The target is a leucine-rich repeat-containing N-terminal plant-type domain-containing protein from Mesangiospermae.

Target sequence: MRKHHKKLVLALLSLVAVVFSATDPNDFAILQAFRGGLENPELLEWPANDDDPCGQSWKHVFCSGLRVAQIQVQNMSLKGVLPQNLNQLTKLQRLGLQKNQFTGALPSLSGLSELQSVYLDANQFD

Starting binder sequence: MPPKLELYLKDDGYWVVYVRLPRGPRFYVGFRKRRRAERLAADFQRLIERYEAGEISAAEALELVAEAIKRRVNAS

Structure prediction before any mutation:
Amino acid sequence: MRKHHKKLVLALLSLVAVVFSATDPNDFAILQAFRGGLENPELLEWPANDDDPCGQSWKHVFCSGLRVAQIQVQNMSLKGVLPQNLNQLTKLQRLGLQKNQFTGALPSLSGLSELQSVYLDANQFD
Amino acid sequence: MPPKLELYLKDDGYWVVYVRLPRGPRFYVGFRKRRRAERLAADFQRLIERYEAGEISAAEALELVAEAIKRRVNAS
């Protein structure tokens, strides 16, 4: 009896944890790389110790279910380089990067079959 | 929906190449120099012509546009 009760309680706790589990870990890792390439990442207002970009605490990030669907950082004075694996956000629909100071090479946008709009103007890409 | 291609000067001094692909994806790519924008626009025009001629699919057009953008933006 006690073993079944503990297994049921542990199973319920695991179910609750799964309900609060969040963004696809690969998408999260790519957003971490996005933040890590910036000289001024504090302007994003992304929490330092949160692993759930789709949980509403990551400004300028919008999701479809647990997948990152939009990054909208236009006109934020951002400086730095973009992660070269950005196209592994395979559910990305909208990418608004315009009016910033992004430098370095533009990453590949290949494989982003769900793209609806991409804004790259008014930056400093090579 | 038919493909659309525009080249225009924005009030911030950037030359923007706009392309709308079959099935709707839109790309806005900006250059300080007009000649760089014109080169990308020419790439897009040739890709649109290949699509309209049936030589490439809508999915292939998306991939080729993405490749052209990367190549032209990253050119020195």

All structures and outcomes here are computed predictions, and none is measured in an assay.

## Candidate 1: F27L

Binder residue F27, in strand 3, rests against target L115 and V118. Taken on its own, F27L appears to strongly disfavor binding in the prediction. No reliable bound arrangement emerges. Leucine is still hydrophobic, so the aromatic ring's size and shape probably matter.

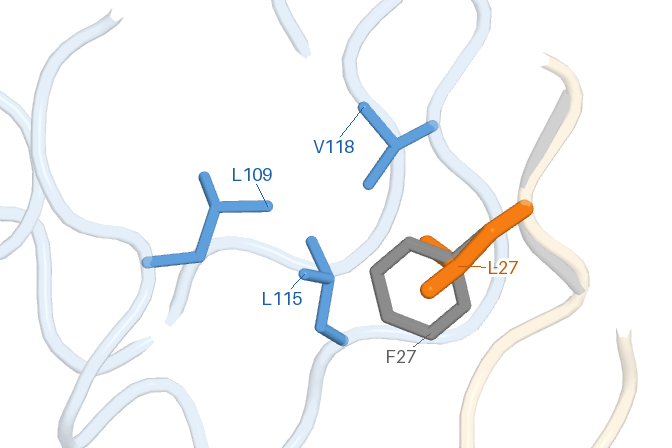
F27L near target L109, L115 and V118, with the old side chain gray, the new one orange and target residues blue. Dashes in these pictures mark polar contacts in a single prediction; a bond that most other predictions lack is treated as absent in the text.

## Candidate 2: P25E and E63R

The binder's P25 lies against target Q116, while E63, in helix 2, hydrogen-bonds to target S110 and the G111 backbone. Grafting P25E and E63R onto the baseline greatly loosens its predicted grip, leaving its placement uncertain. Arginine cannot accept hydrogen bonds as glutamate does, though losing proline's rigidity could also be responsible.

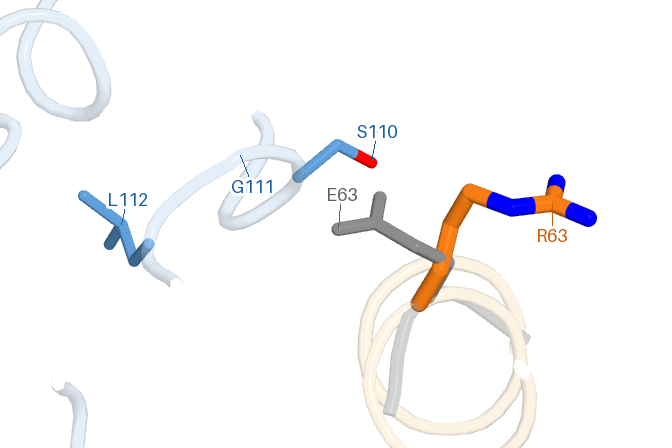
E63R beside target S110, G111 and L112.

## Candidate 3: A75M

A75, in the binder's tail, only grazes target D126. Benchmarked against the baseline, the A75M variant ranks lower for predicted binding. Methionine makes the same marginal contact, so the contacts do not explain the decline.

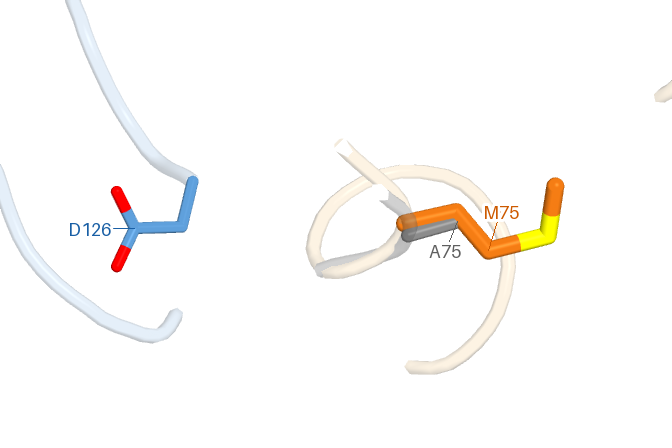
A75M beside target D126.

## Candidate 4: V73K and N74Q

The binder is altered by V73K and N74Q at the end of helix 2. V73 nestles against target L106 and F125, and N74 meets target A105 and L106, hydrogen-bonding to the L106 backbone. The predicted grip becomes much looser, with no dependable docking. Either a charge on the hydrophobic patch or an overlong amide could be at fault.

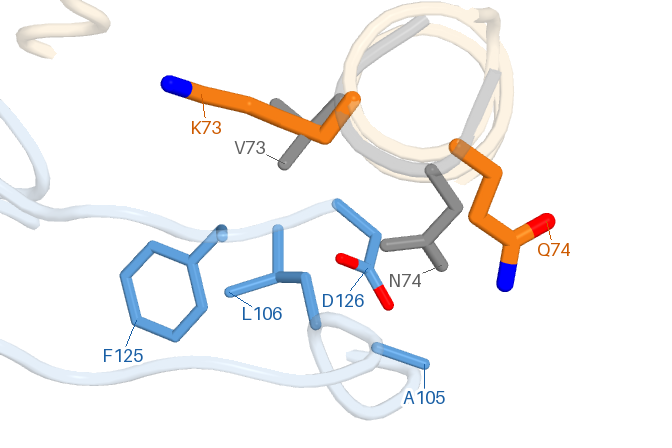
V73K and N74Q near target A105, L106 and F125.

## Candidate 5: K10E and L62I

The binder's K10, in strand 1, forms a salt bridge with target D121 close to target K99, and L62, in helix 2, touches target S113. As far as predicted binding goes, K10E with L62I is highly detrimental. Neither new residue keeps a stable contact, although binder R26 gains one with target S117, and binder S76 with the target D126 backbone. Repulsion from D121 is a plausible cause, but isoleucine may contribute.

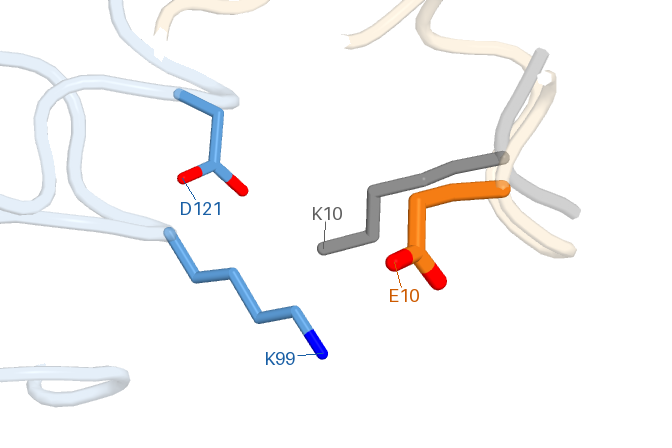
K10E near target K99 and D121.

## Candidate 6: L62I and E63Q

L62I is paired with E63Q, changing the binder residues that face target S113, S110 and G111. The modelled complex is likely far looser than with the baseline, and its geometry is unresolved. Glutamine removes a charge that may strengthen the hydrogen bonds, while β-branched isoleucine suits a helix less well than leucine. Their effects cannot be separated.

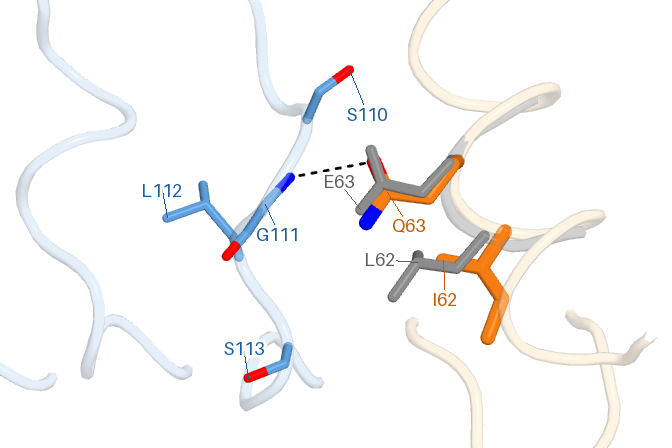
L62I and E63Q along target S110 to S113.

## Candidate 7: N74V

N74V replaces the binder amide that sits against target A105 and L106. By itself, the edit appears to weaken predicted binding severely, and no credible pose remains. Valine's side chain cannot hydrogen-bond to the L106 backbone, suggesting that packing alone is insufficient here.

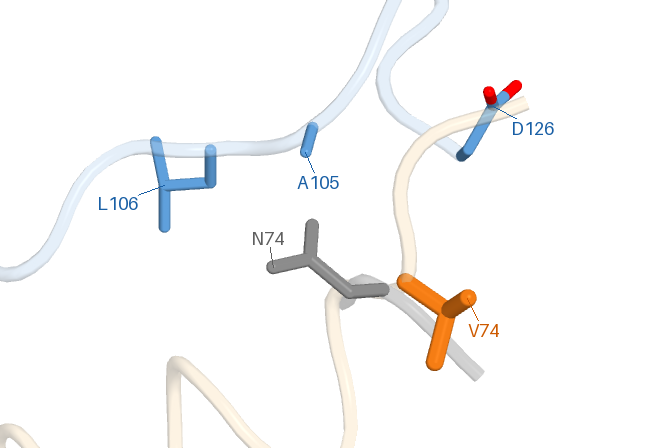
N74V, laid onto the earlier design's pose, near target A105 and L106.

## Candidate 8: N74K and A75L

N74K and A75L change the binder's contact with target A105 and L106 and its slight brush with target D126. Adding both to the baseline sharply loosens the predicted grip, and the binder finds no clear placement. Lysine may be too long for asparagine's site, and leucine adds bulk where methionine was already unfavorable.

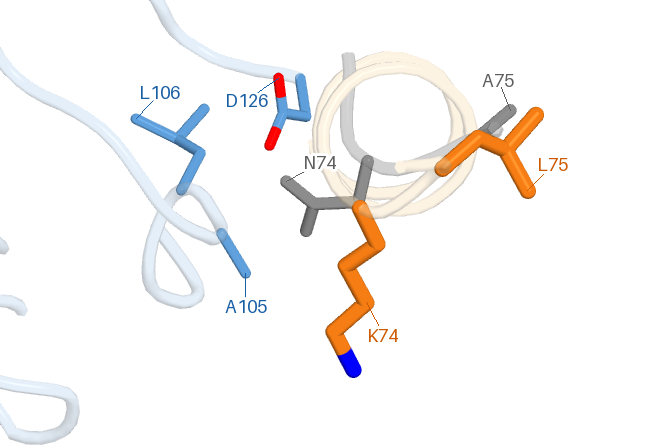
N74K and A75L near target A105, L106 and D126.

## Candidate 9: P25I and F27M

In binder strand 3, P25 contacts target Q116, and F27 contacts target L115 and V118. Compared with the baseline, the P25I and F27M variant ranks far lower for predicted binding, without a trustworthy pose. This fits a need for the ring at 27, though the proline edit clouds that inference.

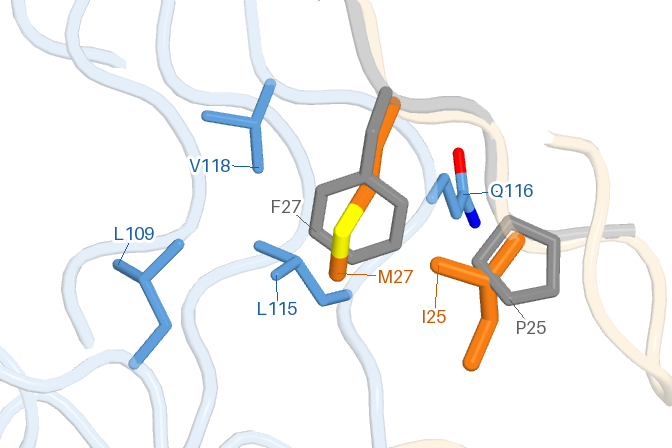
P25I and F27M near target L115, Q116 and V118.

## Candidate 10: V29A and R36K

The binder is altered by V29A in strand 3, marginally touching target L120 and D121, and R36K in helix 1, marginally touching target D126. Its modelled grip loosens drastically, and the docking becomes uncertain. Such light contacts do not explain this; the residues may help support the binder's own fold.

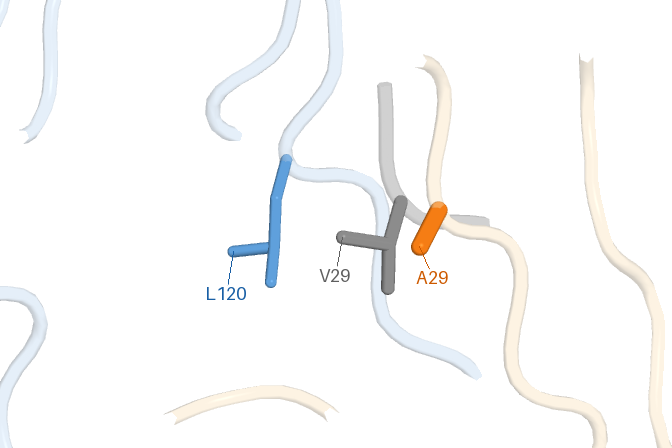
V29A beside target L120.

## Candidate 11: V16E

The binder's V16, in strand 2, just reaches target D121. For predicted binding, V16E is strongly detrimental. The glutamate places its negative charge close to D121, and the two probably repel.

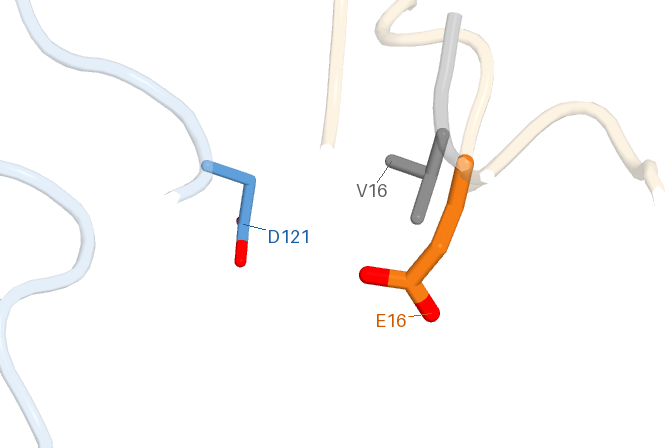
V16E beside target D121.

## Candidate 12: G24A and E63I

G24A changes a binder glycine that skims target Q116, and E63I replaces the hydrogen-bonding partner of target S110 and G111. The predicted complex is likely much looser than the baseline's, with no settled arrangement. Isoleucine cannot make those side-chain bonds, but alanine might also strain a backbone suited to glycine.

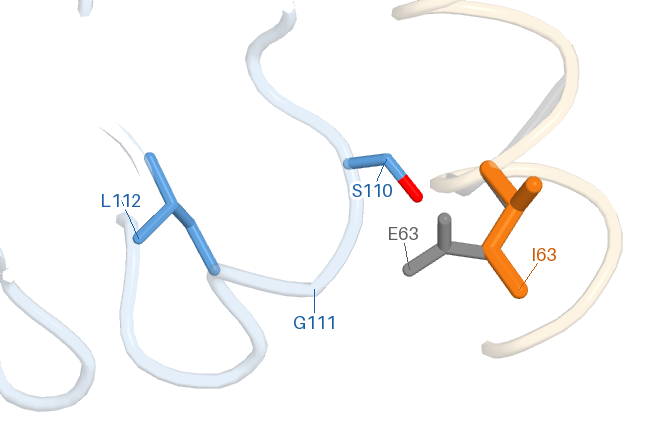
E63I, laid onto the earlier design's pose, near target S110, G111 and L112.

## Candidate 13: L62K

The binder's L62 leans on target S113. Taken on its own, L62K appears to favor binding in the prediction, and it joins the baseline. Lysine hydrogen-bonds to the backbone of target L112 and S113. A long, unbranched side chain seems able to reach further along this loop, here offering an amine to its carbonyls.

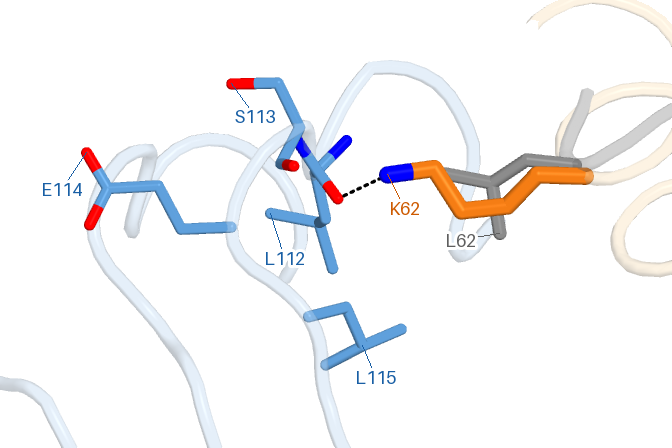
L62K beside target L112 to L115.

## Candidate 14: Y28F and A66K

The binder's Y28 pairs its backbone with target V118 and L120 and lies against target Y119, while A66, in helix 2, touches target L109. Grafting Y28F and A66K onto the baseline leaves its predicted grip about the same, and neither is kept.

F28 preserves the tyrosine's contacts. K66 still touches L109 and adds a hydrogen bond to the target L112 backbone, but binder K62 loses its bond there and binder E63 loses its packing against target S110. The gain and losses may cancel.

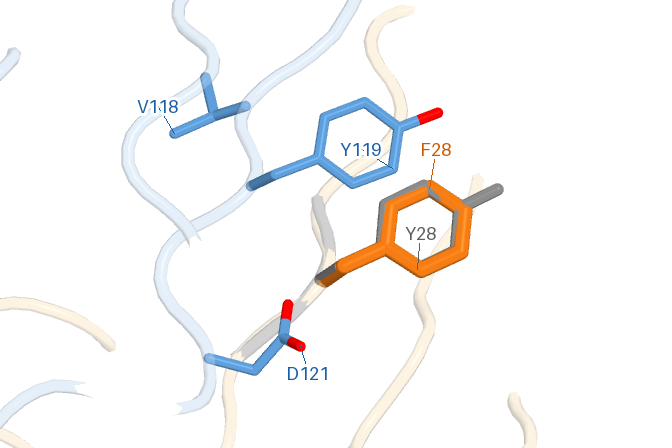
Y28F near target V118, Y119 and D121.

## Candidate 15: N74D

N74D puts an acid of similar shape where the binder's asparagine meets target A105 and L106. Against the baseline, this variant ranks far lower for predicted binding. D74 keeps the A105 contact and a hydrogen bond to the L106 backbone, which binder K70 now also reaches, but it no longer packs against L106. A charge may be costly beside this hydrophobic surface, suggesting that the site needs neutrality as well as a short polar group.

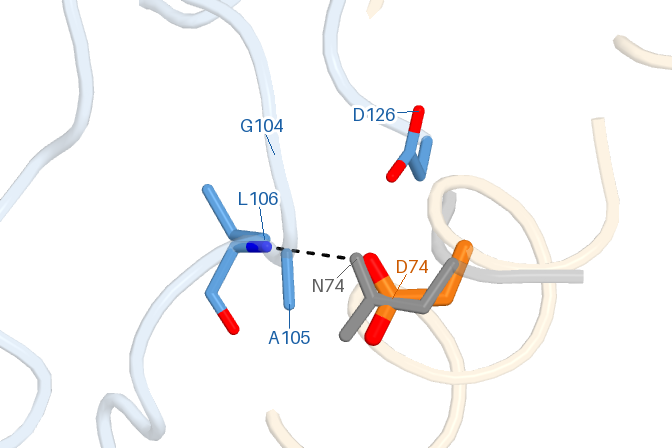
N74D near target A105, L106 and D126.

## Candidate 16: Y28R

The binder is altered by Y28R, at the strand position that pairs with target V118 and L120 and covers target Y119. Its predicted grip stays essentially as it was, so the baseline stands. Arginine retains those contacts and adds a salt bridge to target D121, while binder D12 no longer sits close to that acid. The absence of a gain suggests that backbone pairing matters more here than side-chain identity.

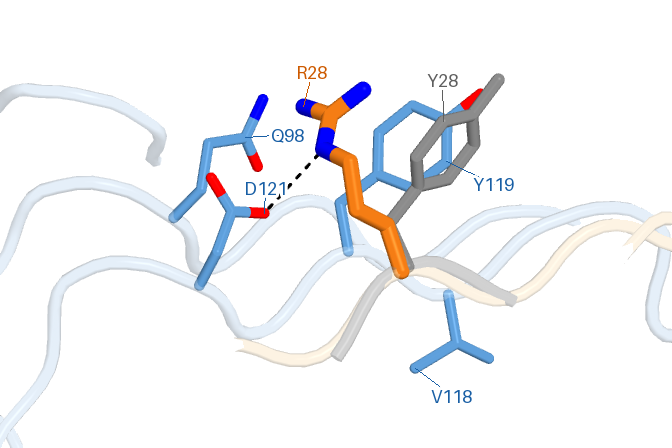
Y28R near target V118, Y119 and D121.

## Candidate 17: K62M and K70E

In binder helix 2, K62 hydrogen-bonds to the backbone of target L112 and S113, and K70 rests on target S108. As far as predicted binding goes, K62M with K70E is beneficial, and both enter the baseline. M62 trades the hydrogen bonds for packing against target L112 and L115, while E70 still touches S108. Methionine shares lysine's unbranched reach and may suit these leucines, although the charge reversal could equally account for the gain.

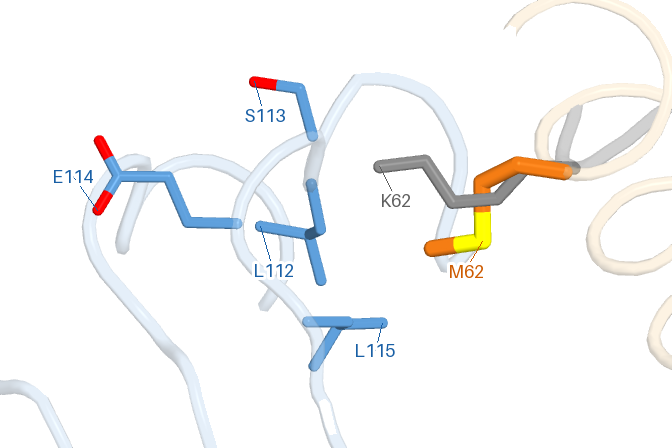
K62M beside target L112 to L115.

## Candidate 18: R26Q and E70Y

The binder's R26 pairs its backbone with target Q116 and V118, and E70 touches target S108. The modelled complex bearing R26Q and E70Y is likely tighter than with the baseline, and both edits are kept. Q26 preserves the pairing, Y70 spreads over target P107 as well as S108, and binder M62 loses contact with target L115. Aromatic rings pack well against proline, which may explain the gain, but neither edit is tested alone.

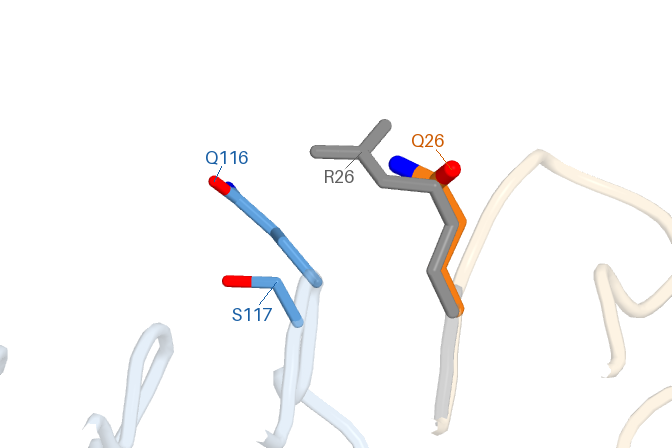
R26Q beside target Q116 and S117.

## What the target favors

Candidate 18 is the best design overall. It differs from the start by R26Q, L62M and K70Y, and is predicted to bind far better, with a confidently modelled interface.

Final binder sequence: MPPKLELYLKDDGYWVVYVRLPRGPQFYVGFRKRRRAERLAADFQRLIERYEAGEISAAEAMELVAEAIYRRVNAS

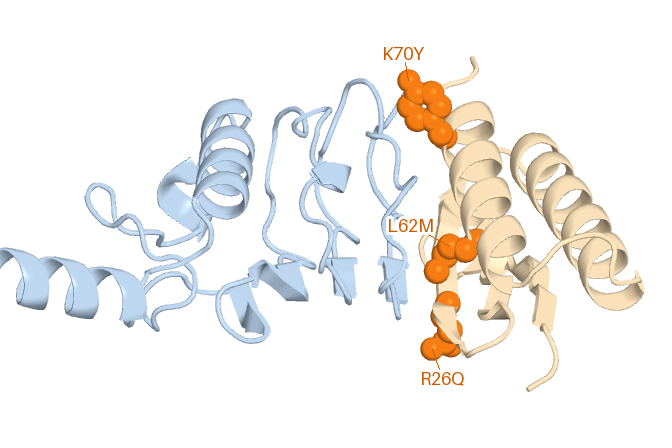
The final complex, with the target pale blue, the binder pale orange and side chains that differ from the start as orange spheres.

The predictions favor a binder strand whose backbone at 26 and 28 pairs with target Q116, V118 and L120. Side chains there can vary, with tyrosine, phenylalanine and arginine faring similarly at 28. Between them, binder position 27 favors phenylalanine against target L115 and V118.

Along binder helix 2, they favor a short neutral amide at 74 for target L106 and, less conclusively, glutamate at 63 for target S110 and G111. Hydrophobic A66 and V73 cover target L109, L106 and F125. The best design also has a long, unbranched side chain at 62 and an aromatic ring at 70 over target P107. Elsewhere, binder Y14 meets target A122 and N123, and binder K10 and R36 form salt bridges with target D121 and D126.

The predictions argue against placing new acids near target D121, adding bulk at binder position 75, and replacing binder F27 or N74, even with close chemical relatives.